Side-chain swaps in an antibody Fv against the LeuA allosteric domain

The target was the allosteric (dimerisation) domain of bacterial 2-isopropylmalate synthase, LeuA.

Target sequence: MKLSLYQVHAVTEGTDAQATVSVKIEENDRTTVGQSADTDTLVASANAYLNALNKMLIKREKKSLYKNIEHQKIKGGV

Starting Fv, numbered sequentially along each chain: VH: QVQLVQSGAELKKPGSSVKVSCKASGYTSSDTYDNWVKQAPGQGLEWIGRIRSYNDKTHYNQDFKDKATLTVDKSTNTAYMELSSLRSEDTAVYYCARIDFFSLHDWGQGTLVTVSS VL: DIQMTQSPSTLSASVGDRVTITCKASENIHIFLSWYQQKPGKAPKLLIYGASLLQTGVPSRFSGSGSGTDFTLTISSLQPDDFATYYCGQLNPSSVTFGQGTKVEVK

All structures and outcomes below were computed from models of the binding interface, and none was measured.

1. Heavy-chain Phe102 to Tyr, with light-chain Pro93 to Gly, was disfavored by the calculation relative to the starting design, the first reference. Phe102 in CDR-H3 had packed against Leu42 and Ala46 of the target helix, and Pro93 in CDR-L3 against target Val43. The variant could not be placed reliably, so its contacts were unknown. Glycine may have loosened a loop that proline held rigid.

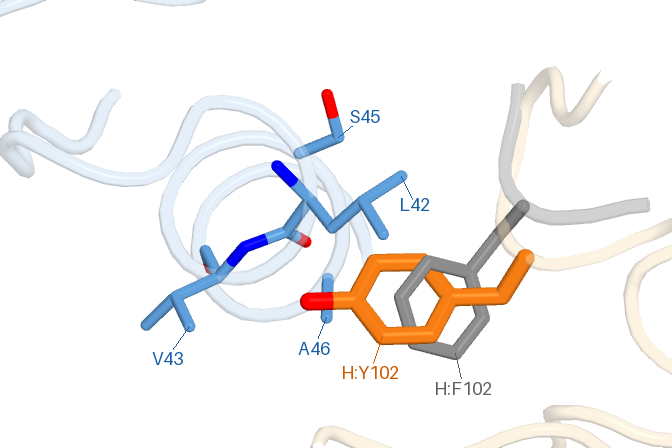
Heavy-chain Phe102 to Tyr, overlaid on the earlier pose near target Leu42 and Ala46, with the old side chain gray, the new one orange and target residues blue. Each close-up shows one of several predicted models, with close polar atoms joined by dashes; the description keeps to bonds found in a majority of the models.

2. Heavy-chain Arg52 to His and Phe102 to Glu, with light-chain Ile31 to Met, were strongly disfavored, and no dependable pose emerged. Arg52 in CDR-H2 had hydrogen-bonded to the backbone of target Thr39, and Ile31 in CDR-L1 had rested on target Tyr49, Leu50 and Leu53. Histidine has less reach than arginine, and glutamate would bring a charge to a nonpolar patch.

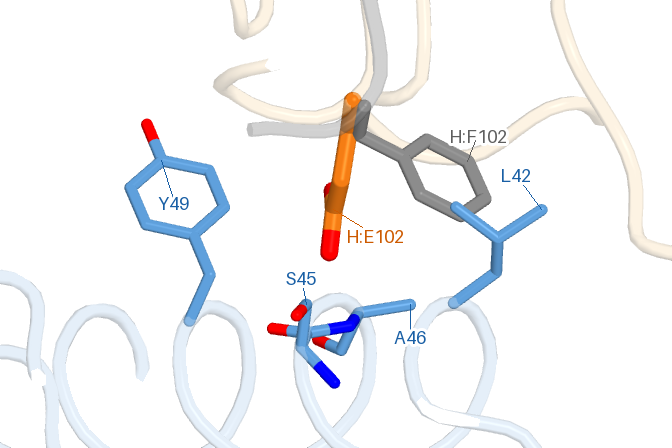
Heavy-chain Phe102 to Glu, overlaid on the earlier pose near target Leu42, Ser45, Ala46 and Tyr49.

3. The pairing of heavy-chain Arg52 to Tyr and Phe101 to Met was disfavored. Phe101 in CDR-H3 had sat among target Leu3, Tyr6, Val23 and Tyr49, where the strands meet the helix. The new pose was uncertain, but flexible methionine may have filled this site less well than a ring, and the bond made by Arg52 was also at risk.

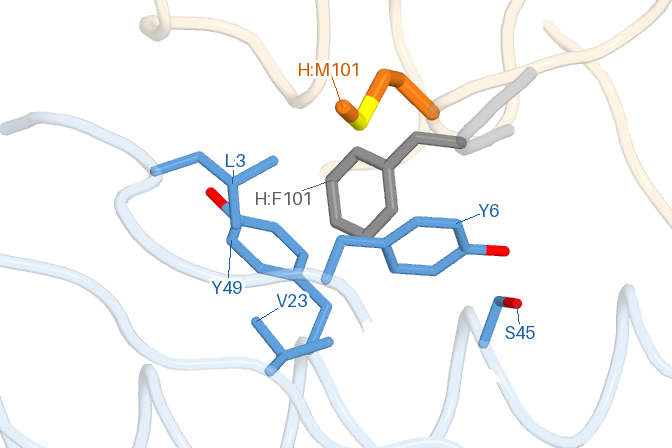
Heavy-chain Phe101 to Met, overlaid on the earlier pose near target Leu3, Tyr6, Val23 and Tyr49.

4. Heavy-chain Phe102 to Tyr, now with light-chain His30 to Arg, was favored by the calculation and became the reference. Tyr102 kept the packing on target Leu42 and Ala46. His30 in CDR-L1 had made no steady contact, whereas the longer arginine reached target Leu50. That added contact was a plausible source of the gain, although neither swap was tested alone.

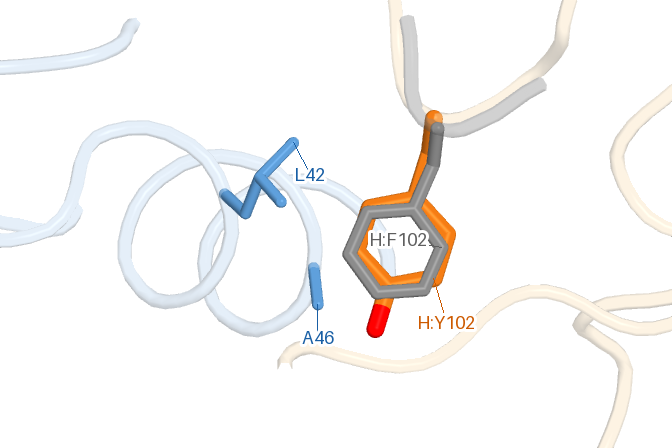
Heavy-chain Phe102 to Tyr beside target Leu42 and Ala46.

5. Combining heavy-chain Asp31 to Glu with light-chain Phe32 to Ser gave a strongly disfavored variant whose placement was unresolved. In the reference, Asp31 in CDR-H1 hydrogen-bonded to target Thr41, and Phe32 in CDR-L1 covered target Ala46 and Leu50. Serine offers little surface for such packing, and the extra carbon of glutamate could have misaligned the bond.

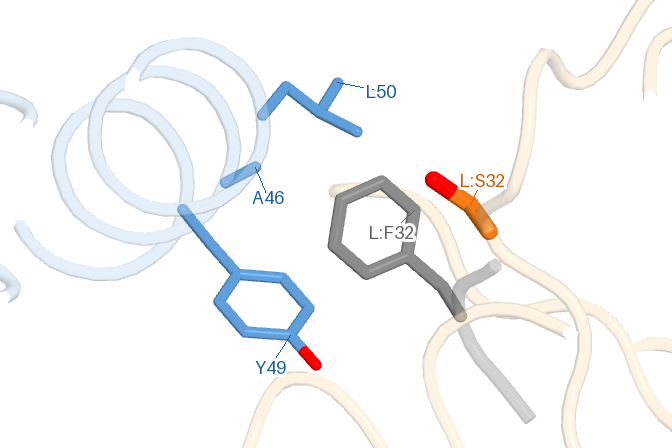
Light-chain Phe32 to Ser near target Ala46, Tyr49 and Leu50.

6. Heavy-chain Tyr33 to Gln and Phe101 to Tyr were strongly disfavored together. Tyr33 in CDR-H1 had hydrogen-bonded to target Asp40 and the Thr41 backbone while packing on Thr41 and Leu42. The model yielded no trustworthy pose. Glutamine probably could not fill both roles, and a hydroxyl on residue 101 may have fitted poorly into its largely hydrophobic site.

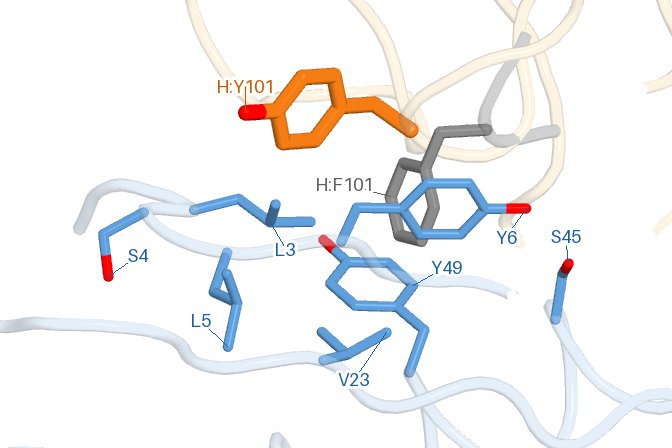
Heavy-chain Phe101 to Tyr among target Leu3, Tyr6, Val23 and Tyr49.

7. With heavy-chain Asp31 to Thr and light-chain Phe32 to Ile, the variant was heavily disfavored and its binding mode unclear. Isoleucine kept position 32 hydrophobic but lacked the flat ring that had covered target Ala46 and Leu50. Threonine removed the carboxylate that had bonded to target Thr41. Either loss could have been responsible.

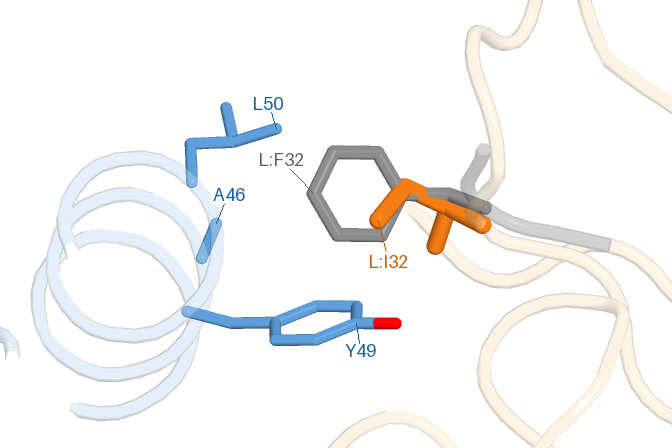
Light-chain Phe32 to Ile near target Ala46, Tyr49 and Leu50.

8. Heavy-chain Arg50 to Ser, with light-chain Pro93 to Gln, was disfavored by the calculation. Arg50 in CDR-H2 had only grazed target Leu42, and serine made no steady contact. Gln93 kept the packing on target Val43 and added a hydrogen bond to Asp40, but heavy-chain Tyr33 lost its bond to the target Thr41 backbone. The new bond apparently did not make up for the disturbance nearby.

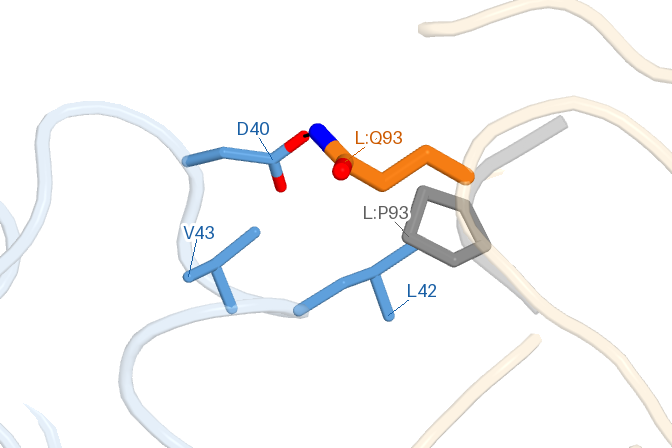
Light-chain Pro93 to Gln beside target Asp40, Leu42 and Val43.

9. Light-chain Leu53 to Phe and Pro93 to Ser produced a disfavored variant. The light-chain leucine, in CDR-L2, had packed on target Met1, Lys2 and Tyr49. Without a reliable pose, the fit of the larger ring could not be judged. The loss of the proline beside target Val43, shared with variants 1 and 8, was a possible cause.

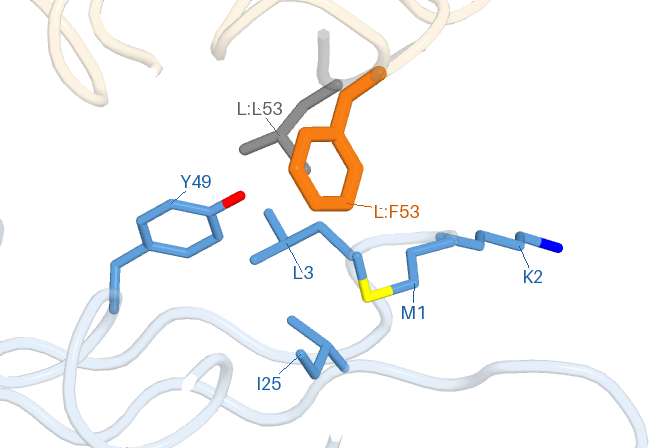
Light-chain Leu53 to Phe near target Met1, Lys2, Leu3, Ile25 and Tyr49.

10. Heavy-chain Tyr33 to Lys and Arg52 to His, with light-chain Ser52 to Tyr, were disfavored by a wide margin, and the pose was left in doubt. Light-chain Ser52 in CDR-L2 had only brushed target Met1. The heavy-chain swaps seemed likelier causes, since they replaced two hydrogen-bonding partners of the target stretch from Thr39 to Thr41.

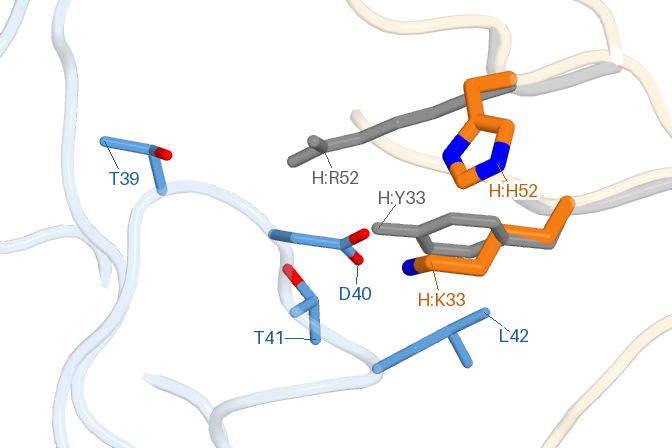
Heavy-chain Tyr33 to Lys and Arg52 to His, overlaid on the earlier pose near target Thr39, Asp40, Thr41 and Leu42.

11. The combination of heavy-chain Arg52 to Gly with light-chain Ile31 to Val and Ser52 to Gly was strongly disfavored. No convincing placement was found. Both light-chain swaps were small trims, one beside target Tyr49, Leu50 and Leu53 and the other near Met1. The heavy-chain swap removed the whole side chain that had reached target Thr39, and was plausibly the most damaging.

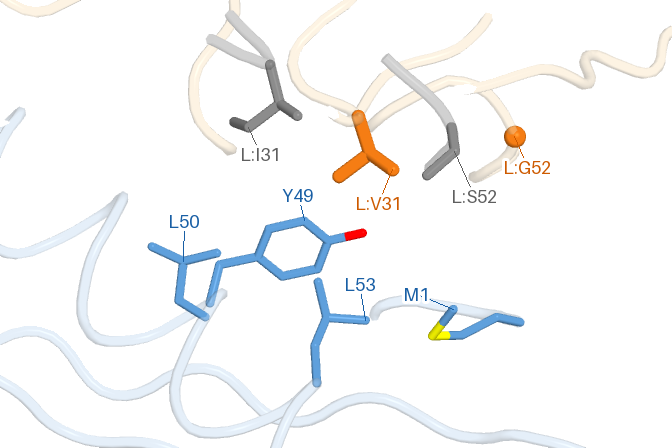
Light-chain Ile31 to Val and Ser52 to Gly near target Met1, Tyr49, Leu50 and Leu53.

12. Heavy-chain Tyr33 to Val, with light-chain Phe32 to Met and Pro93 to Lys, was also strongly disfavored and had no well-defined pose. All three original residues had packed along the target helix, between Thr41 and Leu50. The variant gave up two aromatic rings and a rigid proline, and valine could not hydrogen-bond to target Asp40 through its side chain.

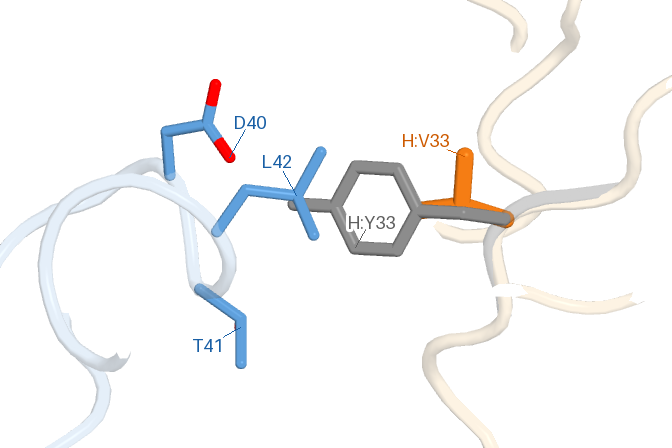
Heavy-chain Tyr33 to Val, overlaid on the earlier pose near target Asp40, Thr41 and Leu42.

13. Heavy-chain Tyr102 to Ile, with light-chain Leu53 to Phe and Val96 to Thr, was favored and became the reference. Ile102 packed on target Ser45 and Tyr49 in place of Leu42 and Ala46. Phe53 kept the leucine's contacts and added target Leu3 and Ile25, suggesting that a broader side chain suited these strands. Residue 96 in CDR-L3 had no steady contact before or after. Elsewhere, heavy-chain Arg52 gained a hydrogen bond to target Thr41, heavy-chain Tyr33 packed on target Asp40, and light-chain Phe32 reached target Tyr49. No single swap could be credited.

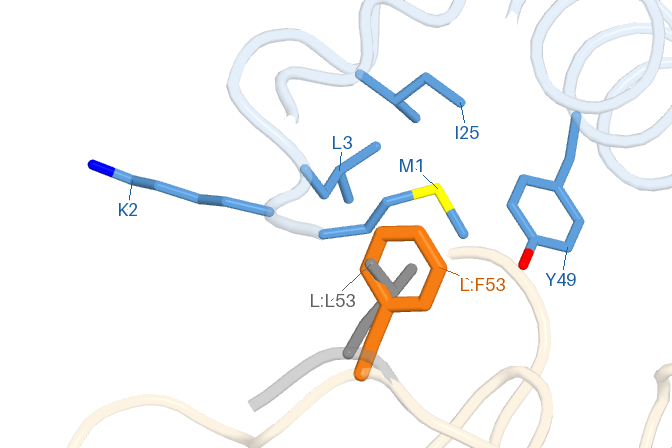
Light-chain Leu53 to Phe against target Met1, Lys2, Leu3, Ile25 and Tyr49.

14. Light-chain Ile31 to Gly and Gly50 to Gln were strongly favored by the calculation and were carried into the reference. Gly31 gave up the packing on target Tyr49, Leu50 and Leu53. In CDR-L2, Gln50 packed on target Tyr49, where glycine had made a backbone hydrogen bond. Heavy-chain Ile102 moved from target Tyr49 onto Leu42 and Ala46, while heavy-chain Tyr33 and Phe101 lost packing on target Asp40 and Ser45, respectively. Removing the isoleucine may have made room for glutamine, but the contacts did not explain so large a gain.

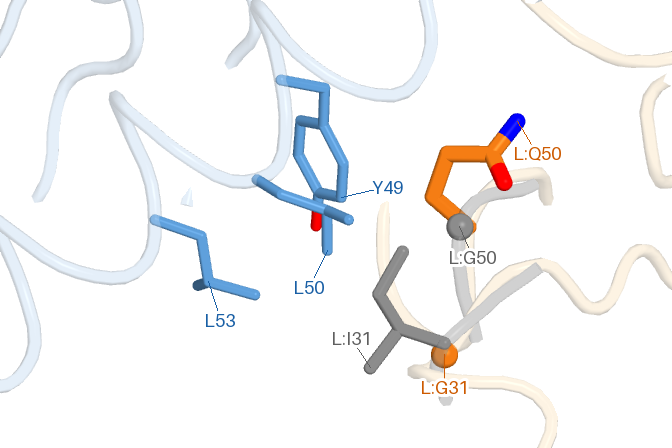
Light-chain Ile31 to Gly and Gly50 to Gln near target Tyr49, Leu50 and Leu53.

15. Heavy-chain Arg52 to Lys and Asp100 to Glu were strongly disfavored. Lysine kept the bond to the target Thr39 backbone but lost the one to Thr41. Glu100 in CDR-H3 packed on target Tyr6, which aspartate had scarcely reached. Charge was conserved at both positions, so the branched, multiple-donor tip of arginine may have mattered, though a cost from Glu100 could not be excluded.

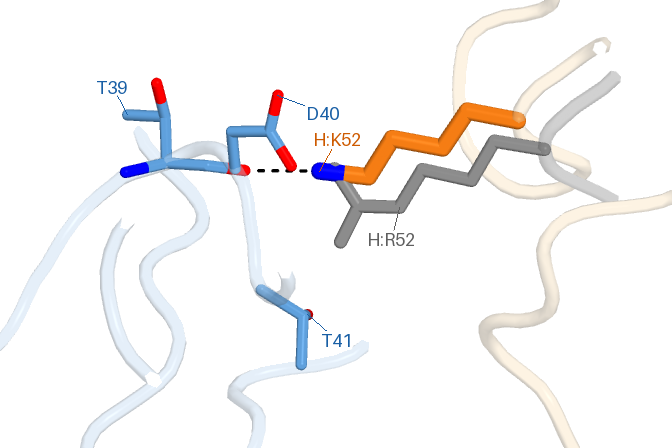
Heavy-chain Arg52 to Lys beside target Thr39, Asp40 and Thr41.

16. A variant carrying heavy-chain Arg50 to Tyr and light-chain Gln50 to Tyr was heavily disfavored. The heavy-chain tyrosine traded a glancing contact with target Leu42 for one with Asp40, and the light-chain tyrosine packed on target Leu53 as well as Tyr49. Heavy-chain Arg52 and Phe101 gained packing on target Asp40 and Ser45, respectively. However, heavy-chain Ile102 lost target Leu42 and Ala46, and light-chain Phe32 lost target Tyr49. The bulky rings may have shifted the Fv on the helix.

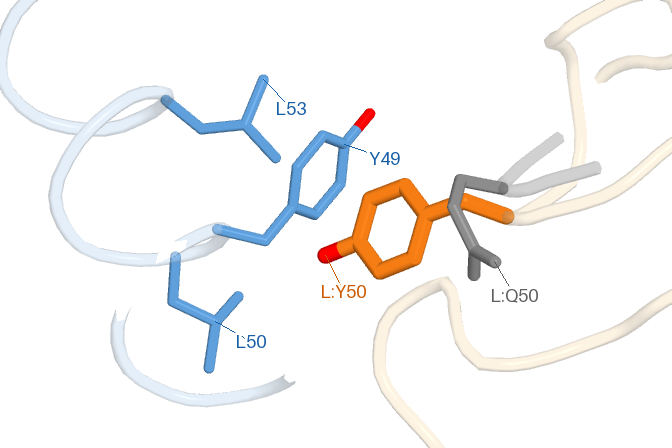
Light-chain Gln50 to Tyr beside target Tyr49, Leu50 and Leu53.

17. Light-chain Tyr49 to Leu and Pro93 to Arg were disfavored by the calculation. The light-chain tyrosine, a framework residue, had packed on target Leu3, a contact the shorter leucine did not keep. Light-chain Phe53 also lost target Ile25, while Arg93 still packed on target Val43. Poorer coverage of the target strands may have contributed, as may the loss of proline.

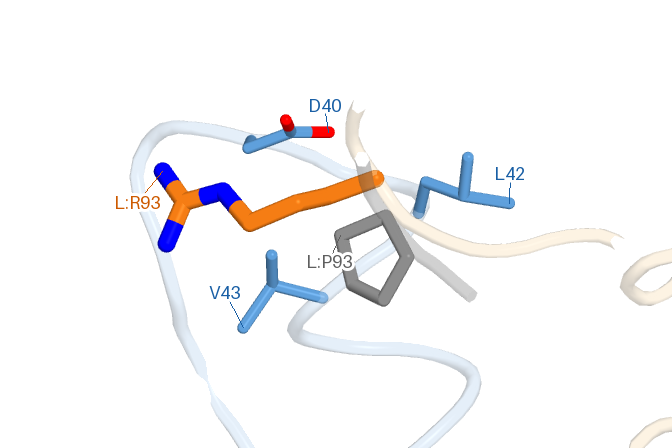
Light-chain Pro93 to Arg beside target Asp40, Leu42 and Val43.

18. Heavy-chain Tyr33 to Phe, with light-chain Phe53 to Arg, was strongly disfavored and could not be positioned with confidence. Tyr33 had hydrogen-bonded to target Asp40 and to the backbone of Thr41 and Leu42, and phenylalanine lacked the hydroxyl for this. Arginine would also bring a positive charge to the mostly hydrophobic patch of target Met1, Leu3, Ile25 and Tyr49, next to Lys2.

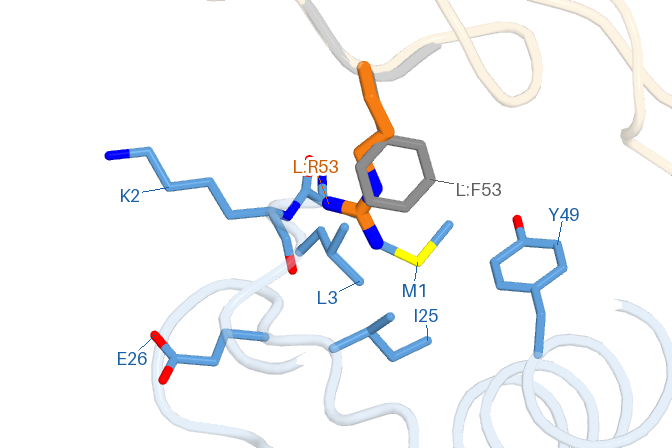
Light-chain Phe53 to Arg, overlaid on the earlier pose near target Met1, Lys2, Leu3, Ile25 and Tyr49.

Variant 14 was the best design overall, with a confidently predicted interface, and was strongly favored over the start. It carried heavy-chain Ile102 and light-chain Arg30, Gly31, Gln50, Phe53 and Thr96.

Final Fv: VH: QVQLVQSGAELKKPGSSVKVSCKASGYTSSDTYDNWVKQAPGQGLEWIGRIRSYNDKTHYNQDFKDKATLTVDKSTNTAYMELSSLRSEDTAVYYCARIDFISLHDWGQGTLVTVSS VL: DIQMTQSPSTLSASVGDRVTITCKASENIRGFLSWYQQKPGKAPKLLIYQASFLQTGVPSRFSGSGSGTDFTLTISSLQPDDFATYYCGQLNPSSTTFGQGTKVEVK

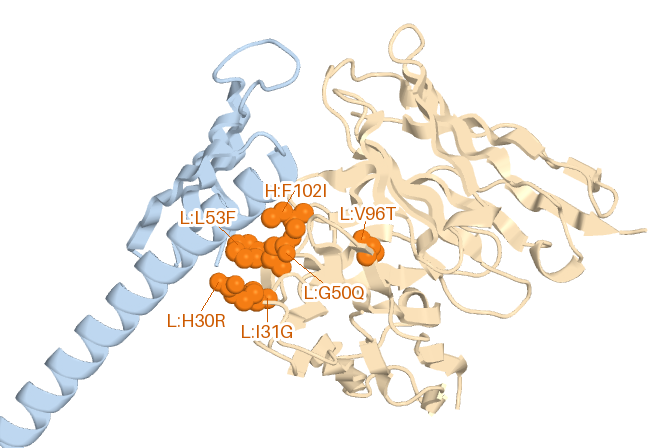
The whole final complex, with the target pale blue, the binder pale orange and the side chains that differ from the start as orange spheres.

The predictions favored a binder that hydrogen-bonded to the start of the target helix and covered its nonpolar face and the neighboring strands. At target Thr39 to Leu42, they favored the hydroxyl-bearing ring of heavy-chain Tyr33, the long donor side chain of Arg52 and the short carboxylate of Asp31. Along the helix, they favored hydrophobic heavy-chain Ile102, aromatic light-chain Phe32 and rigid light-chain Pro93, with light-chain Arg30 reaching target Leu50. Beside target Tyr49, light-chain Gly31 and Gln50 were favored as a pair. On the strands, the preference was for aromatic rings at heavy-chain 101 and light-chain 49 and 53.

The calculation argued against replacing heavy-chain Tyr33 or Arg52, even conservatively, and against giving up heavy-chain Phe101 or light-chain Phe32 or Pro93. Variants with a charge at heavy-chain 102 or light-chain 53, or tyrosine at position 50 of both chains, were also disfavored. Because every variant combined swaps, these preferences remain inferences about predicted binding.